# An antibody Fv against a molybdopterin synthase sulfur carrier subunit

The starting design was an antibody Fv set against a largely helical face of the molybdopterin synthase sulfur carrier subunit from Anaerolineae. None of these binders was made or assayed; structures and outcomes alike are computed.

Target: MKIKVTLYYHLKEKAGTGSLEIDVPEKATIKDLKGMLEARFPALRTHLDNIMILMDKKIVLDEDVLKENAEVAFLTPVGGG

Starting design: VH: QVQLVQSGAEVKKPGSSVKVSCKASGGTFSNVIVSWVRQAPGQGLEWMGGIFPPYGVTNYAQKFQGRVTITADESTSTAYMELSSLRSEDTAVYYCARYDRDSPIKVIDVWGQGTTVTVSS VL: QSVLTQPPSVSEAPRQRVTISCSGSSSNIGSYDVNWYQQLPGKAPKLLIYYNDERPSGVSDRFSGSKSGTSASLAISGLQSEDEADYYCAAIDDSLNADVFGGGTQLTVL

Numbering runs sequentially along each chain. Binder residues are marked heavy or light, and all others are the target's.

Heavy Ile33, Phe52, Tyr55, Val57 and Asn59 lay along the target from Asp32 to Pro42, with the tyrosine also reaching Pro25 and Ala28. In CDR-H3, heavy Tyr99, Arg101 and Lys106 converged on target Glu38, while heavy Asp102 paired with target Lys31. Light Tyr32, Ile92, Asn97 and Asp99 covered target Lys14 and the stretch from Arg40 to Arg45. Each variant was compared with its parent, the best design up to that point.

## 1. Light Asn97Tyr

Light Asn97Tyr, in CDR-L3, was predicted to destabilize the complex. The asparagine had hydrogen-bonded to the backbone of target Arg40, whereas the tyrosine only grazed Ala15, Gly16 and Pro42. Such glancing contacts probably could not repay the lost bond, and the parent was kept.

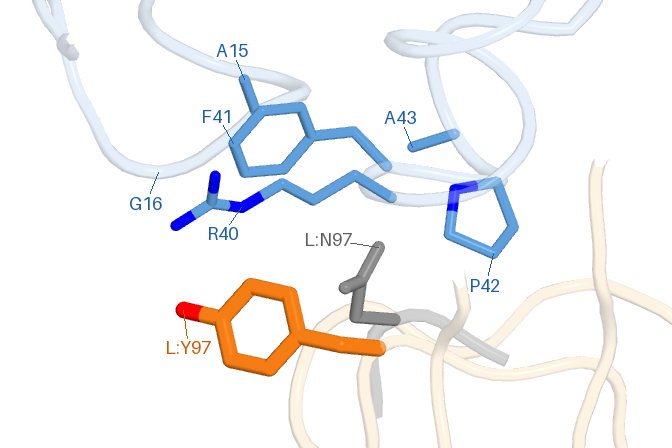
Light Asn97Tyr, with the old side chain gray, the new one orange and target residues, including Arg40 and Pro42, blue. Throughout, dashed lines are the polar contacts of just the one model drawn; the description keeps to bonds found in a majority of the models.

## 2. Heavy Arg101Leu

Heavy Arg101Leu, in CDR-H3, was far inferior by the score and was dropped. The arginine had formed a salt bridge with target Glu38, hydrogen-bonded to the Lys31 backbone and rested against Gly35. Leucine can make neither polar interaction, a likely cause, although the variant could not be placed reliably enough to read its contacts.

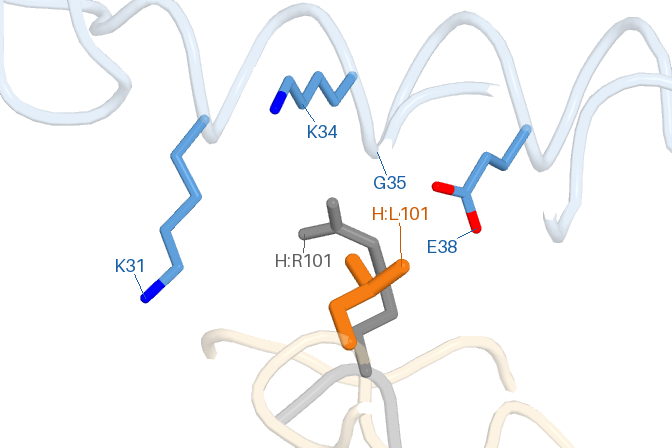
Heavy Arg101Leu beside target Lys31, Lys34, Gly35 and Glu38.

## 3. Heavy Lys106Glu

Heavy Lys106Glu, a charge reversal in CDR-H3, was predicted to impair binding severely. The lysine had bridged target Glu38 and Asp49 while lying against Arg45. No trustworthy pose emerged with glutamate, which those carboxylates would presumably repel. The lysine stayed.

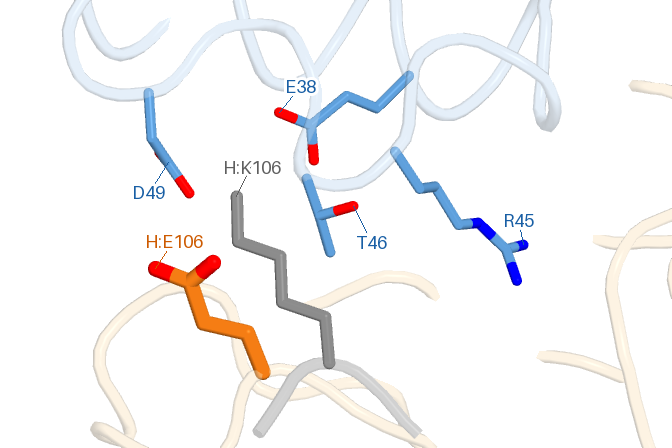
Heavy Lys106Glu with target Glu38, Arg45, Thr46 and Asp49.

## 4. Light Tyr32Phe

Light Tyr32Phe, in CDR-L1, left predicted binding about the same and was not adopted. The hydrogen bond to target Lys14 gave way to packing, and the ring still met Ala43. Elsewhere, heavy Asn59 lost touch with target Arg40. The hydroxyl appeared dispensable.

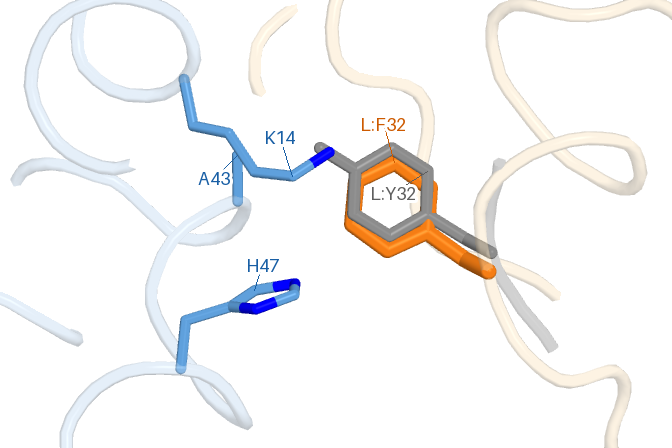
Light Tyr32Phe near target Lys14, Ala43 and His47.

## 5. Heavy Asn59Tyr

Heavy Asn59Tyr, in CDR-H2, scored about level with the parent, which was retained. Either side chain lay against target Arg40 and Pro42. Heavy Ile33 gained contact with Glu38, heavy Arg101 with Lys34, and light Tyr32 with the Ala43 backbone, but heavy Lys106 lost its Glu38 salt bridge and Arg45 packing. These shifts may have cancelled out.

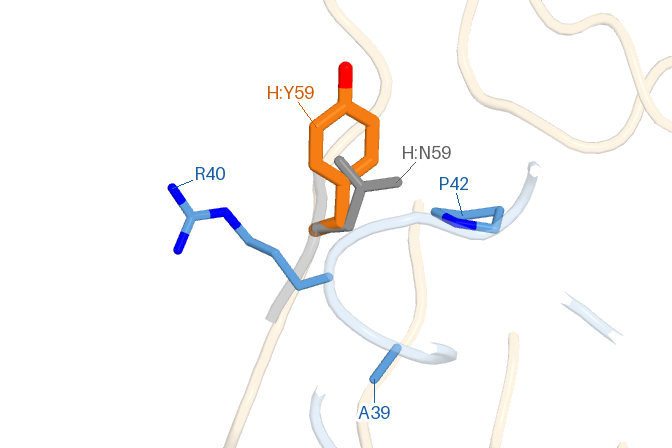
Heavy Asn59Tyr alongside target Ala39, Arg40 and Pro42.

## 6. Light Asp99Glu

Light Asp99Glu, in CDR-L3, was predicted to stabilize the complex, and this variant became the parent. Both acids formed a salt bridge with target Arg45, and the only other difference was that light Ile92 no longer touched that arginine. The contacts alone did not explain the gain; perhaps the extra methylene allowed a more relaxed ion pair.

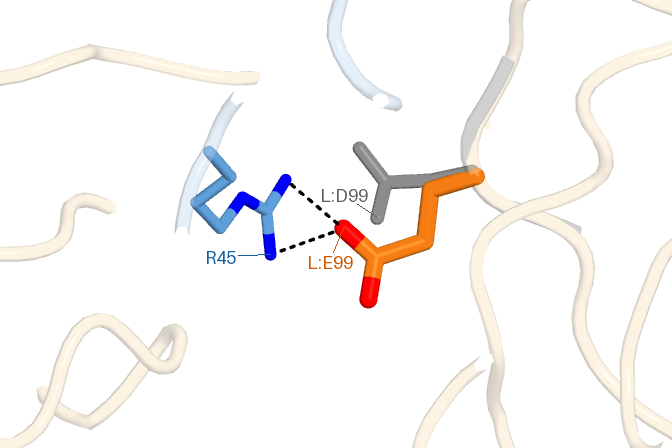
Light Asp99Glu and target Arg45.

## 7. Heavy Tyr99Phe

Heavy Tyr99Phe, in CDR-H3, proved inferior by the score and was set aside. The ring still leaned on target Arg45, but the hydrogen bond to Glu38 was gone. Heavy Arg101 also lost its packing against Glu38, and heavy Lys106 gave up its Glu38 salt bridge and Arg45 contact while picking up Thr46. The hydroxyl may help organize this whole polar cluster.

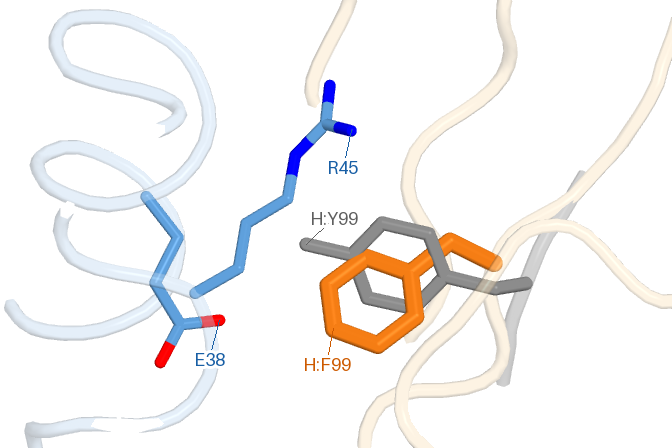
Heavy Tyr99Phe beside target Glu38 and Arg45.

## 8. Light Ile92Glu

Light Ile92Glu, in CDR-L3, was predicted to impair binding, so the isoleucine remained. Glutamate kept the contacts with target Pro42 and Ala43 and even added a salt bridge to Arg45. That arginine already had light Glu99 as a partner, however, and stripping water from another carboxylate beside a nonpolar patch may have cost more than it returned.

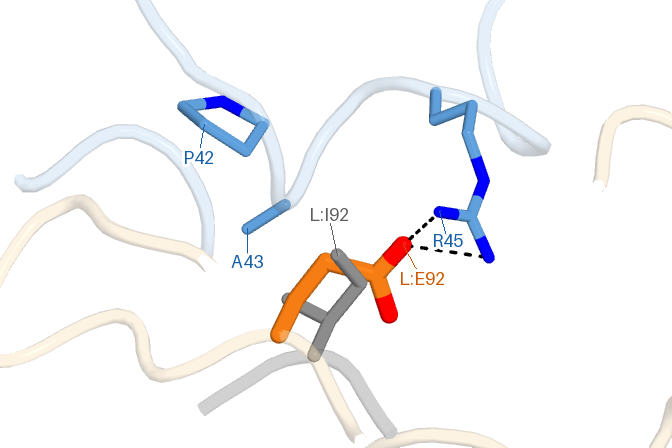
Light Ile92Glu with target Pro42, Ala43 and Arg45.

## 9. Light Asn97Thr

With light Asn97Thr, the variant was inferior by the score, and the parent stood. Threonine merely brushed target Arg40 and Pro42, without the asparagine's backbone hydrogen bond. A small polar residue had now lost the same bond as the bulky tyrosine, suggesting that the amide's reach and geometry mattered.

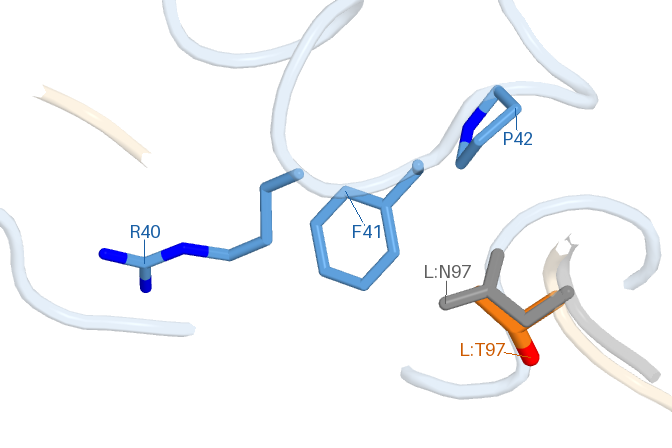
Light Asn97Thr near target Arg40, Phe41 and Pro42.

## 10. Heavy Tyr55Ser

Heavy Tyr55Ser, in CDR-H2, was predicted to improve binding greatly and was carried forward with light Glu99. Serine still touched target Pro25 and Met36 but gave up Ala28 and Asp32, hydrogen bond included. Heavy Val57 left Ala39, while heavy Arg101 gained packing against Lys34 and heavy Lys106 a hydrogen bond to the Arg45 backbone. The local losses could hardly explain so large a gain. Possibly removing the ring let CDR-H3 settle more comfortably.

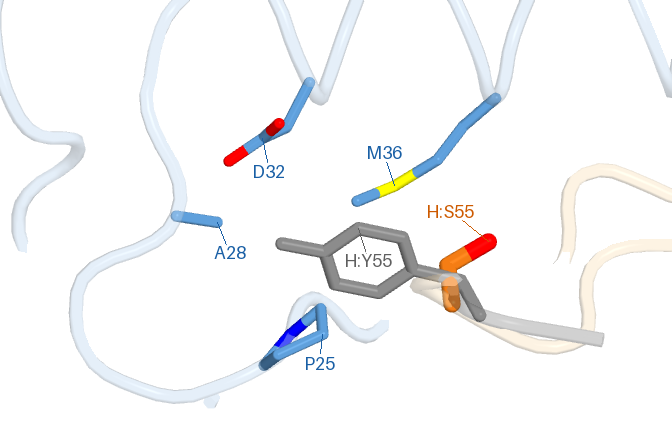
Heavy Tyr55Ser among target Pro25, Ala28, Asp32 and Met36.

## 11. Heavy Lys106Glu

Heavy Lys106Glu, repeated on the new parent, was predicted to destabilize the complex drastically and was discarded. Here the lysine had held the backbone of target Arg45 as well as Glu38 and Asp49. The variant again lacked a dependable pose, consistent with repulsion at this acidic site.

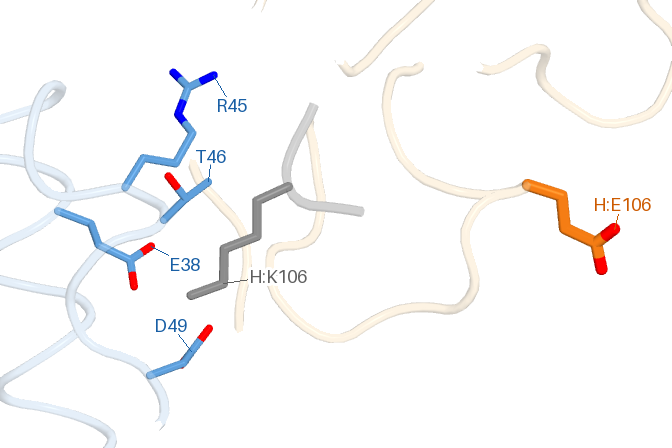
Heavy Lys106Glu laid onto the parent's pose, with target Glu38, Arg45, Thr46 and Asp49.

## 12. Light Tyr32Gly

Light Tyr32Gly made little difference to the score and was not kept. The tyrosine had rested on target Ala43, whereas glycine made no lasting contact. The light Ser31 backbone and light Asp94 engaged target Lys14, by hydrogen bond and salt bridge respectively, while heavy Lys106 lost its bond to the Arg45 backbone. The new Lys14 contacts may have compensated for the losses.

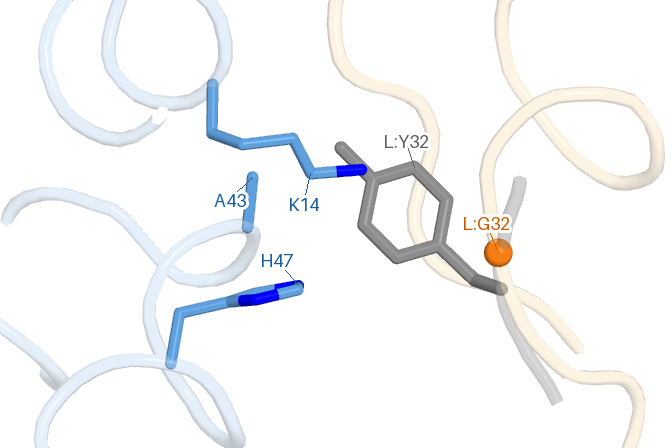
Light Tyr32Gly with target Lys14, Ala43 and His47.

## 13. Heavy Lys106Arg

Heavy Lys106Arg was roughly neutral for predicted binding, leaving the parent in place. Arginine preserved the salt bridges to target Glu38 and Asp49, still engaged Arg45 and also reached Thr46, while heavy Tyr99 gained a hydrogen bond to Arg45. Set beside the glutamate variants, this suggested that positive charge counted for more than exact shape.

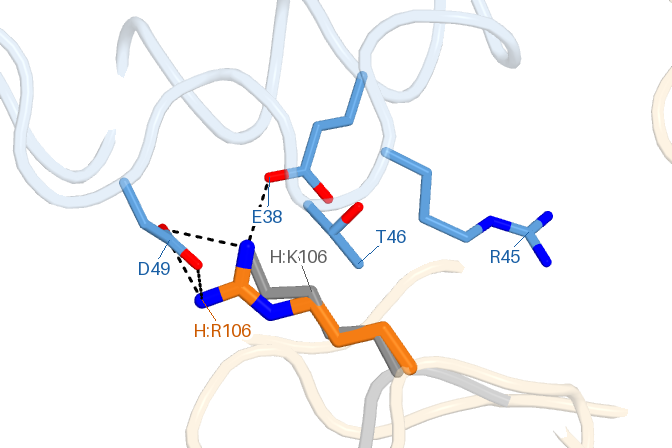
Heavy Lys106Arg beside target Glu38, Arg45, Thr46 and Asp49.

## 14. Light Asp94Ala

Light Asp94Ala, in CDR-L3, scored much like the parent and was not taken up. The aspartate had only skimmed target Lys14 and Ala43, and alanine stayed at the fringe of Ala43, whose backbone gained a hydrogen bond from light Tyr32. So peripheral a side chain probably contributed little.

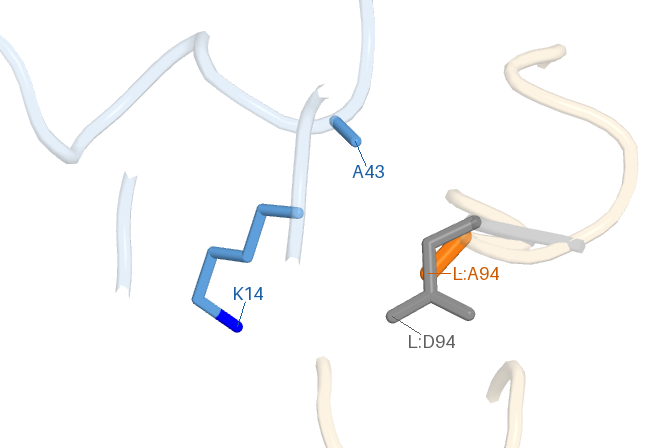
Light Asp94Ala near target Lys14 and Ala43.

## 15. Light Asn97Tyr

Light Asn97Tyr, made on the current parent, was far inferior by the score and was rejected. Once more the bond to the target Arg40 backbone was exchanged for faint contacts, now with Lys14, Ala15, Gly16 and Pro42. The contacts did not reveal why the penalty was larger this time.

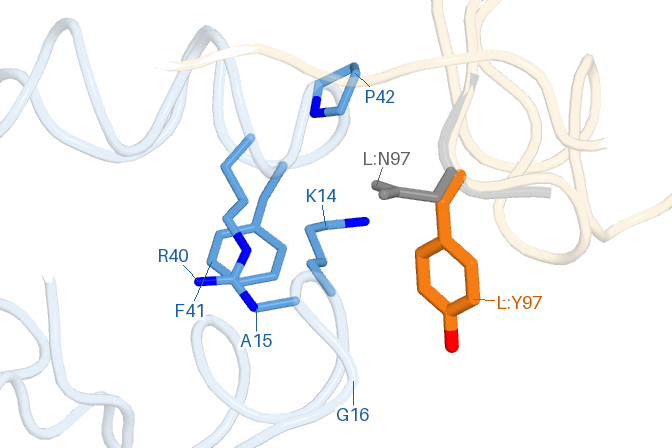
Light Asn97Tyr with target Lys14, Ala15, Gly16, Arg40 and Pro42.

## The final design and what the target wants

The best design carried light Asp99Glu + heavy Tyr55Ser. It was far superior to the start by the score, and its interface was predicted with confidence.

Final design: VH: QVQLVQSGAEVKKPGSSVKVSCKASGGTFSNVIVSWVRQAPGQGLEWMGGIFPPSGVTNYAQKFQGRVTITADESTSTAYMELSSLRSEDTAVYYCARYDRDSPIKVIDVWGQGTTVTVSS VL: QSVLTQPPSVSEAPRQRVTISCSGSSSNIGSYDVNWYQQLPGKAPKLLIYYNDERPSGVSDRFSGSKSGTSASLAISGLQSEDEADYYCAAIDDSLNAEVFGGGTQLTVL

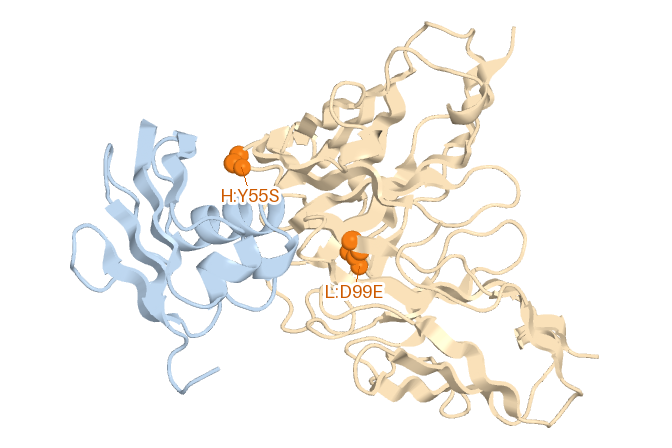
The final complex, with the target pale blue, the binder pale orange, and light Asp99Glu + heavy Tyr55Ser as orange spheres.

The predictions favor positive charge facing target Glu38 and Asp49: arginine at heavy 101 and lysine or arginine at heavy 106, supported by the hydroxyl of heavy Tyr99. They prefer asparagine at light 97 for the Arg40 backbone, glutamate over aspartate at light 99 for Arg45, and nonpolar isoleucine over glutamate at light 92 against Pro42 and Ala43. At heavy 55, beside Pro25 and Met36, they strongly favor a small serine over tyrosine.

Light 32, light 94 and heavy 59 tolerated the changes tried, while heavy Ile33, Phe52, Val57 and Asp102 made contacts that were never varied. The predictions argue against removing or reversing the positive charges of CDR-H3, giving up the hydrogen bonds of heavy Tyr99 or light Asn97, and placing an acid at light 92, even one that gains a salt bridge.